# Fitting a minibinder to a charged helical surface

How can a small protein cover exposed nonpolar side chains while also accommodating the charges around them? That is the problem posed by this target, a four helix bundle protein from Candidatus Roizmanbacteria. Its helical binding site mixes aromatic and aliphatic residues with many lysines and arginines, which are costly to bury without a partner.

Target sequence: MYRFENLIVWNKSLEVVKKIYLFSEKLNDFALKDQLRRAATSVPINIAEGSGAEKDKEFKRYLYISRKSLFETLACLKIIKLLYKKEDKTIEEKINEVGKLLNGLIKKVKLSV

Starting binder, 73 residues: SSISFASFNLDDFDFDDDESVIAAMALFMQLADQEIEEADDDEFEALADLGGERMRELFKRVDEVIARREAES

Structure prediction before any mutation:
Amino acid sequence: MYRFENLIVWNKSLEVVKKIYLFSEKLNDFALKDQLRRAATSVPINIAEGSGAEKDKEFKRYLYISRKSLFETLACLKIIKLLYKKEDKTIEEKINEVGKLLNGLIKKVKLSV
Amino acid sequence: SSISFASFNLDDFDFDDDESVIAAMALFMQLADQEIEEADDDEFEALADLGGERMRELFKRVDEVIARREAES
């Protein structure tokens, strides 16, 4: 069983959460702000929960849910850009990095039988 | 009848209309919550892969809209 604190993807996802909270601090669209923040925080939470799973299938399921939450984070950012012309490309770059790390971890879990 | 990842069709949305683009993204996020998080163990991987494919298609279309608007401004 992996300790999630040693996972690069978990640590990188915390950086995304921090950036999202700073980015959204002045956003007056409170419903979108809340949805964005919930989606972003769900990413590391699901990685951590999956790392405690007894079966690889359960671990992989949590990693897929984490990836879905990462996609939702990006969707919220694109909506904010469309509606309010507010963006931070460094956040999108970090999200893409986390996505690649998640996909790599999912593949690794499949191979561990 | 409900909409699913399989029936999600980008051509049903007007990507020149911001409200329509937001509706497409909101519907997709709703589908992701319903189908991936609630799928049984035998289905979740296939649904997650299909959802990922649909999301990438949606994001590509949205990025094209954003790029076009930036070129026009």

All structures and binding effects described here are computed, and none is measured. Each mutant is made from, and compared with, the best design so far, called the baseline. Replacements are always in the binder, which reaches the site through two helices and the loop between them.

## The aromatic patch and the lysine-rich edge

Q: What happens on changing Leu10 to Gln and Met29 to Leu?

A: The predicted stability of the complex is essentially unchanged, and the baseline stays. Position 10, in a loop, makes no lasting contact either way. In the first helix, Met29 lies against the target's Glu72 and Ala75, while the shorter leucine keeps only Glu72, at no evident cost.

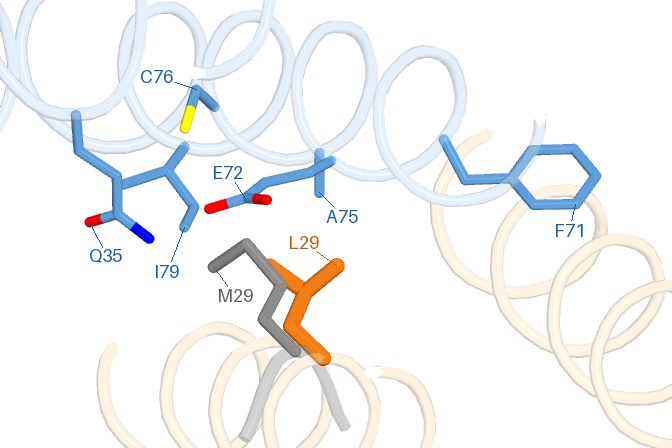
Met29 to Leu near target Phe71, Glu72 and Ala75, with the old side chain gray, the new one orange and target residues blue. Dashes in these pictures mark polar contacts in a single prediction; the description keeps to bonds found in a majority of the models.

Q: What about Arg56 to Pro with Ile66 to Val, both in the second helix?

A: This pair is predicted to destabilize the complex. Pro56 gains contact with target Phe71, but proline lacks the amide hydrogen that a helix needs. Val66 only grazes target Lys81, which isoleucine lay against, and binder Asp49 loses its salt bridge to target Arg67. Either replacement could be responsible.

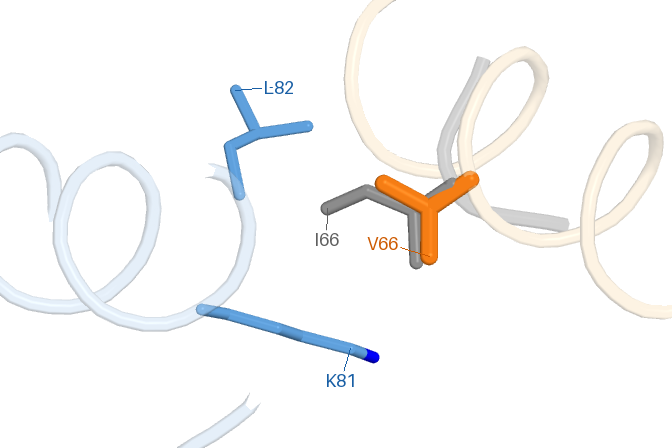
Ile66 to Val beside target Lys81 and Leu82.

## The connecting loop and the flanking helices

Q: How does a mutant with Glu37 to Leu, Ala39 to Tyr, Asp41 to Trp and Met55 to Trp fare?

A: It is predicted to destabilize the complex severely, and no reliable binding arrangement emerges. In the baseline, Glu37 and Asp41 form salt bridges with target Lys68 and Arg61, Ala39 makes a backbone hydrogen bond to Arg61, and Met55 meets target Phe71. Lost charge pairing and added bulk are both plausible causes.

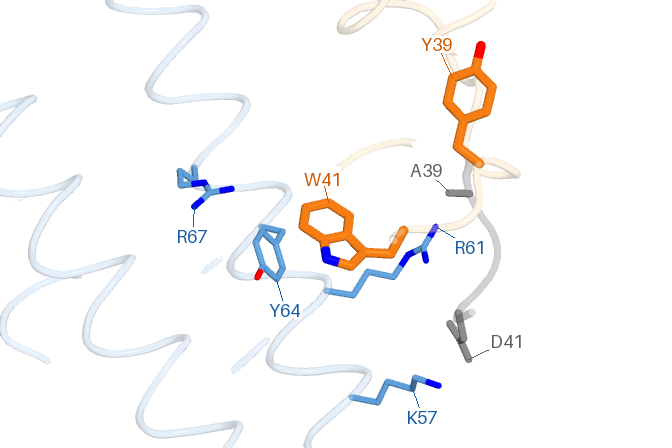
Asp41 to Trp and Ala39 to Tyr, overlaid on the baseline's pose, with target Lys57, Arg61, Tyr64 and Arg67.

Q: What follows from Ala39 to Val and Glu70 to Arg?

A: Destabilization is the prediction. Val39 keeps the loop's backbone bond to target Arg61. Near the end of the second helix, Glu70 pairs with target Lys81 but sits close to target Glu87; arginine pairs with Glu87 instead. That exchange looks reasonable, so the contacts offer no clear explanation.

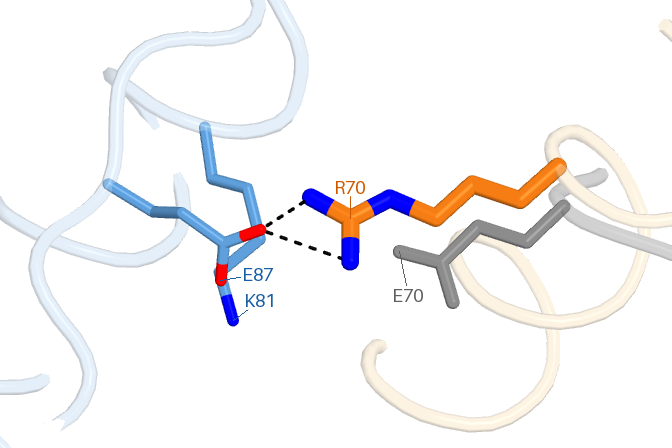
Glu70 to Arg with target Lys81 and Glu87.

Q: Suppose the replacements are Asp33 to Gly, Ala39 to Arg, Asp40 to Asn and Ile66 to Val?

A: Together they are predicted to destabilize the complex. Gly33 gives up a salt bridge to target Lys68, and glycine's flexibility may loosen the first helix. Loop positions 39 and 40 meet target Arg61 much as before, although Arg39 brings a like charge to it. Val66 here reaches both Lys81 and Leu82 of the target, so lost contact there is an unlikely cause.

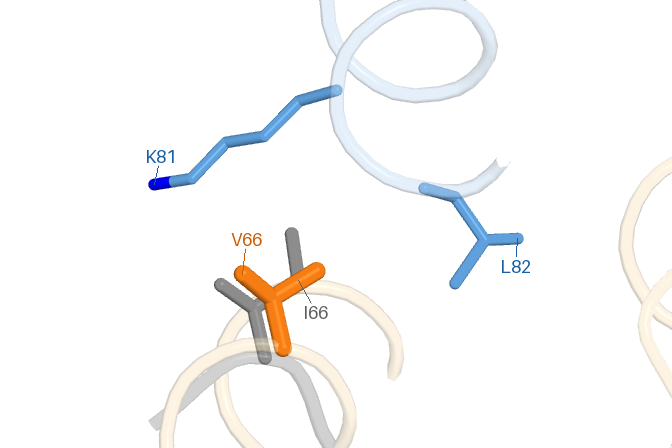
Ile66 to Val alongside target Lys81 and Leu82.

Q: What is the effect of Met29 to Asn, Phe44 to Glu, Glu45 to Ile and Phe59 to Lys?

A: The mutant is predicted to destabilize the complex greatly, leaving its placement uncertain. Phe44 normally rests against target Lys60, Arg61 and Tyr64, while Glu45 pairs with Lys60. Met29 and Phe59 cover the area around target Ala75. Putting polar groups at these nonpolar positions while removing a salt bridge probably costs too much, though the shares cannot be separated.

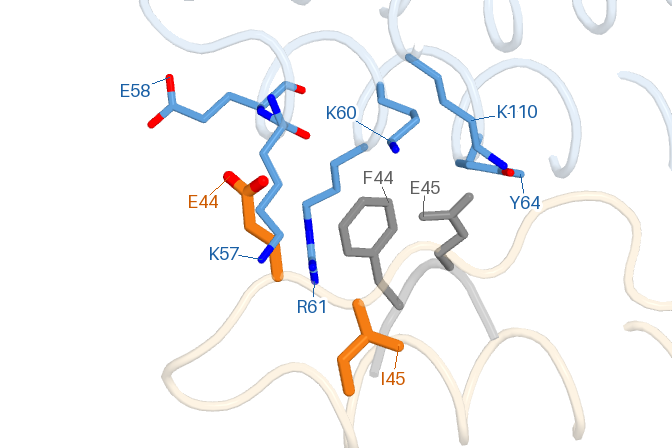
Glu45 to Ile and Phe44 to Glu, overlaid on the baseline's pose, near target Lys60, Arg61, Tyr64 and Lys110.

## The surface from Lys68 to Lys78

Q: What do Ala39 to Arg and Phe59 to Thr do?

A: They are predicted to destabilize the complex. Phe59 spans target Phe71, Leu74, Ala75 and Lys78, whereas threonine reaches only Leu74 and Lys78. The missing ring may leave nonpolar surface poorly covered. However, Arg39, which keeps its backbone bond to target Arg61, could also contribute.

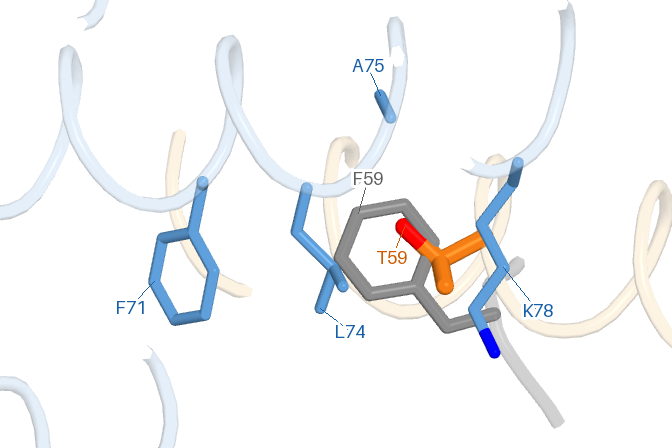
Phe59 to Thr with target Phe71, Leu74, Ala75 and Lys78.

Q: And Asp33 to Ala combined with Asp63 to His?

A: A large destabilization is predicted, with no dependable model of the complex. The aspartates, one on each helix, form salt bridges with target Lys68 and Lys78 respectively. Neither new residue is negatively charged, so both lysines presumably lose these partners. Which loss matters more is unresolved.

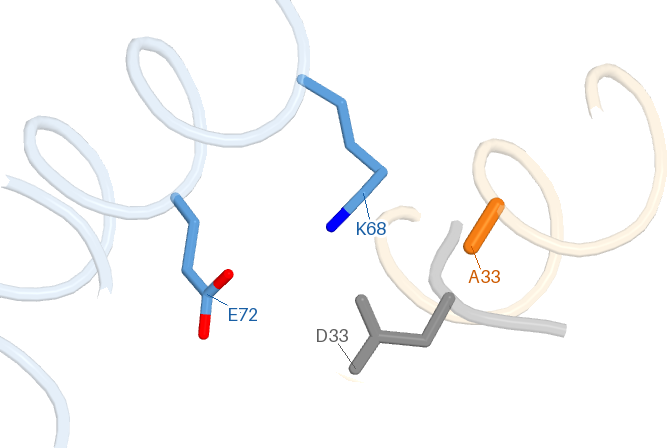
Asp33 to Ala beside target Lys68 and Glu72.

Q: What comes of Met29 to Phe and Ile36 to Leu?

A: This mutant is predicted to stabilize the complex and becomes the baseline. Phe29 keeps methionine's contacts with target Glu72 and Ala75 and adds Lys68 and Phe71. A broad ring suits a neighboring aromatic and the hydrocarbon stem of a lysine. Leu36 retains its contact with Lys68 and its backbone bond to target Arg61. The ring is therefore the likelier contributor, although it is not tested alone.

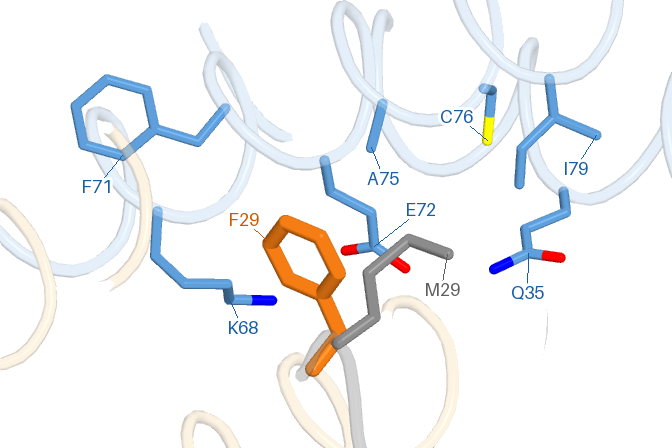
Met29 to Phe among target Lys68, Phe71, Glu72 and Ala75.

## The charged ends of the site

Q: How does the complex respond to Asp49 to Glu and Ser73 to Glu?

A: No appreciable change in stability is predicted, so neither is kept. The longer Glu49 preserves the salt bridge to target Arg67, and also touches and hydrogen-bonds to target Tyr64. Glu73, at the binder's tip, pairs with target Lys85, where serine had no steady partner. Added polar contacts may only repay the cost of displacing water.

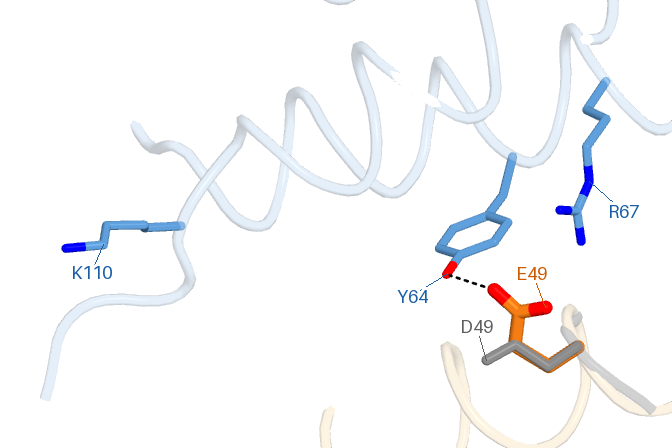
Asp49 to Glu with target Tyr64, Arg67 and Lys110.

Q: What results from Ala39 to Glu and Glu70 to Asp?

A: The pair is predicted to destabilize the complex. The shorter Asp70 loses the salt bridge to target Lys81. Binder residues 36 and 39 lose their backbone bonds to target Arg61, while Glu38 gains one, suggesting a shifted loop. The bridge from binder Asp49 to target Arg67 also disappears.

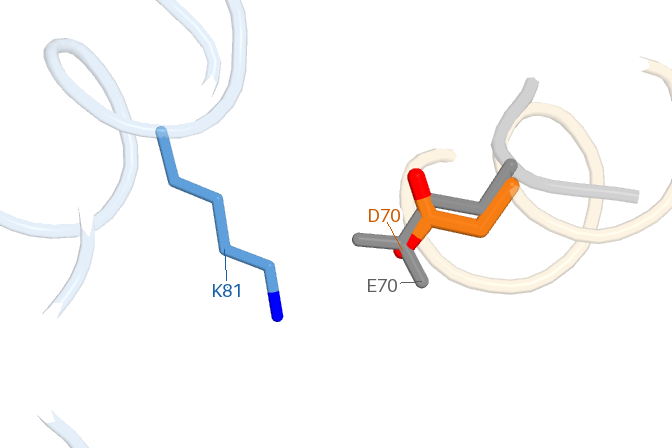
Glu70 to Asp beside target Lys81.

## Where the binder's helices meet Phe71 and Ile79

Q: What happens with Asp40 to Leu, Met55 to Phe, Phe59 to Ala and Val62 to Leu?

A: The combination is predicted to stabilize the complex, and all four replacements carry forward. Phe55 adds target Leu74 to the existing Phe71 contact, and Leu62 lies against target Lys78 and Ile79, where valine only brushed Lys78. Ala59 surrenders nearly all its contacts, and position 40 remains peripheral. Larger neighbors, including Phe29, may compensate for the ring lost at 59, support that the Thr59 mutant lacked.

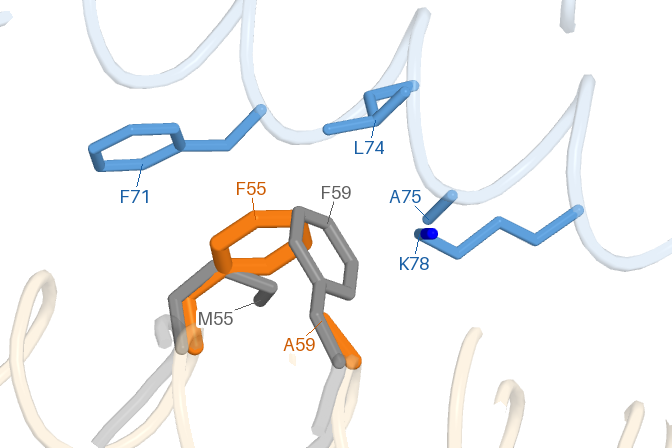
Phe59 to Ala and Met55 to Phe with target Phe71, Leu74, Ala75 and Lys78.

Q: What about Met25 to Val together with Asp49 to Glu?

A: Stabilization is predicted, making this the new baseline. Val25, in the first helix, keeps target Ile79 but gives up Ala75 and Cys76. Glu49 again engages target Tyr64 and Arg67, and binder Glu45 gains a hydrogen bond to Tyr64, while the bridge from binder Glu70 to target Lys81 is lost. Because Glu49 appeared earlier in a neutral mutant, the gain may depend on Val25 or on the altered surroundings.

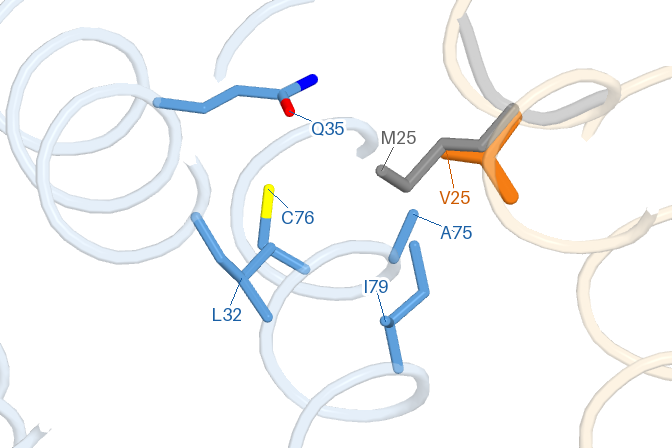
Met25 to Val near target Ala75, Cys76 and Ile79.

Q: How do Phe29 to Leu and Glu49 to Gln compare with this baseline?

A: They are predicted to destabilize the complex. Leu29 keeps target Glu72 but loses Lys68, Phe71 and Ala75. Uncharged Gln49 loses the Tyr64 contacts and the Arg67 salt bridge. Leucine's earlier match with methionine fits the idea that phenylalanine offers more than either, but the lost charge may matter too.

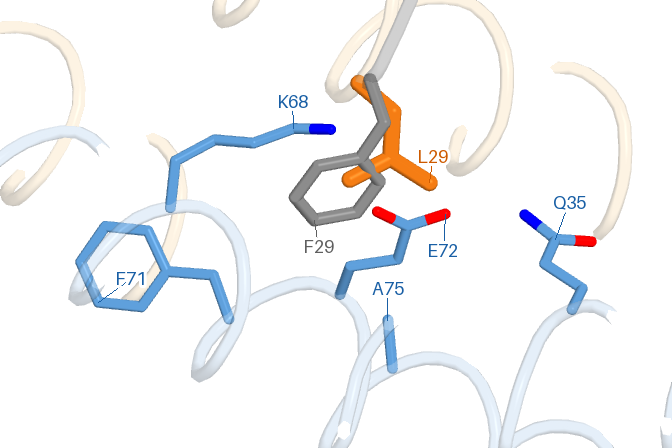
Phe29 to Leu with target Lys68, Phe71, Glu72 and Ala75.

## The contacts around Lys68 and Leu74

Q: What is the effect of Ile22 to Thr and Asp33 to Ser?

A: Predicted stability stays about level, and the baseline is retained. Thr22 only skims target Leu83, against which isoleucine rested. Ser33 trades the salt bridge with target Lys68 for a hydrogen bond and removes a negative charge near target Glu72. Unlike glycine or alanine, serine still offers the lysine a polar side chain, which may suffice.

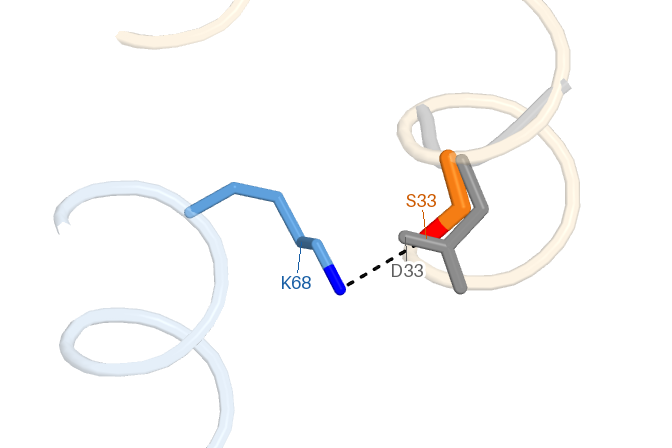
Asp33 to Ser beside target Lys68.

Q: What follows from Ala32 to Glu and Phe55 to Met?

A: This mutant is predicted to destabilize the complex and is not kept. Glu32 lies closer to target Lys68 but forms no salt bridge, and binder Leu36 loses contact with that lysine. Met55 keeps target Phe71 and exchanges Leu74 for Ala75. With only alanine at 59, a ring at 55 may be needed to cover Leu74, though Glu32 could share the blame.

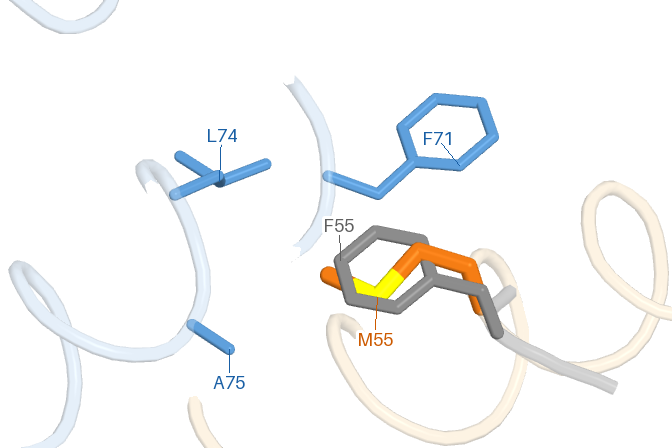
Phe55 to Met with target Phe71, Leu74 and Ala75.

## The interface as a whole

The best design carries Met25 to Val, Met29 to Phe, Ile36 to Leu, Asp40 to Leu, Asp49 to Glu, Met55 to Phe, Phe59 to Ala and Val62 to Leu. Relative to the start, these are predicted to stabilize the complex greatly, and the modelled interface is a confident one.

Final binder: SSISFASFNLDDFDFDDDESVIAAVALFFQLADQELEEALDDEFEALAELGGERFRELAKRLDEVIARREAES

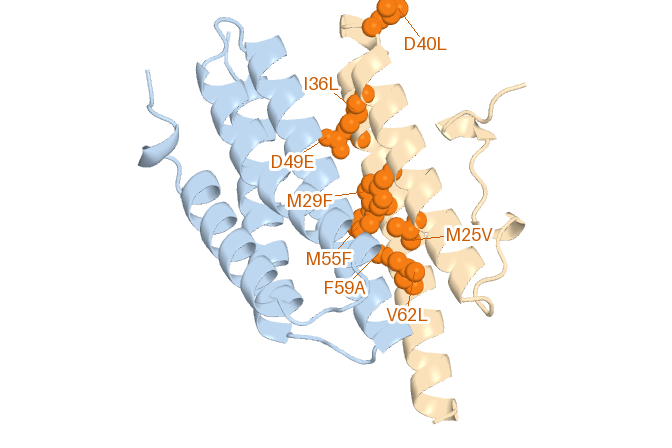
The final complex, with the target pale blue, the binder pale orange and side chains that differ from the start as orange spheres.

The predictions favor a nonpolar center with acidic partners around it. Binder Phe29 and Phe55 share target Phe71, and Phe44 rests on target Arg61 and Tyr64. Aliphatic residues at binder positions 25, 62 and 66 meet target Ile79, Lys78 and Leu82. Position 59 can be small when its neighbors are large.

Around that center, the favored design pairs binder Asp41 with target Arg61, Glu45 with Lys60 and Lys110, Glu49 with Arg67 and Tyr64, and Asp63 with Lys78. Position 33 accepts aspartate or serine opposite target Lys68.

The predictions argue against removing several acidic partners at once, making the nonpolar center polar, or placing proline or glycine within the helices. They also favor keeping Ala39, since every mutant that enlarges it is predicted to destabilize the complex. As replacements always come in groups, these preferences for single positions remain inferences.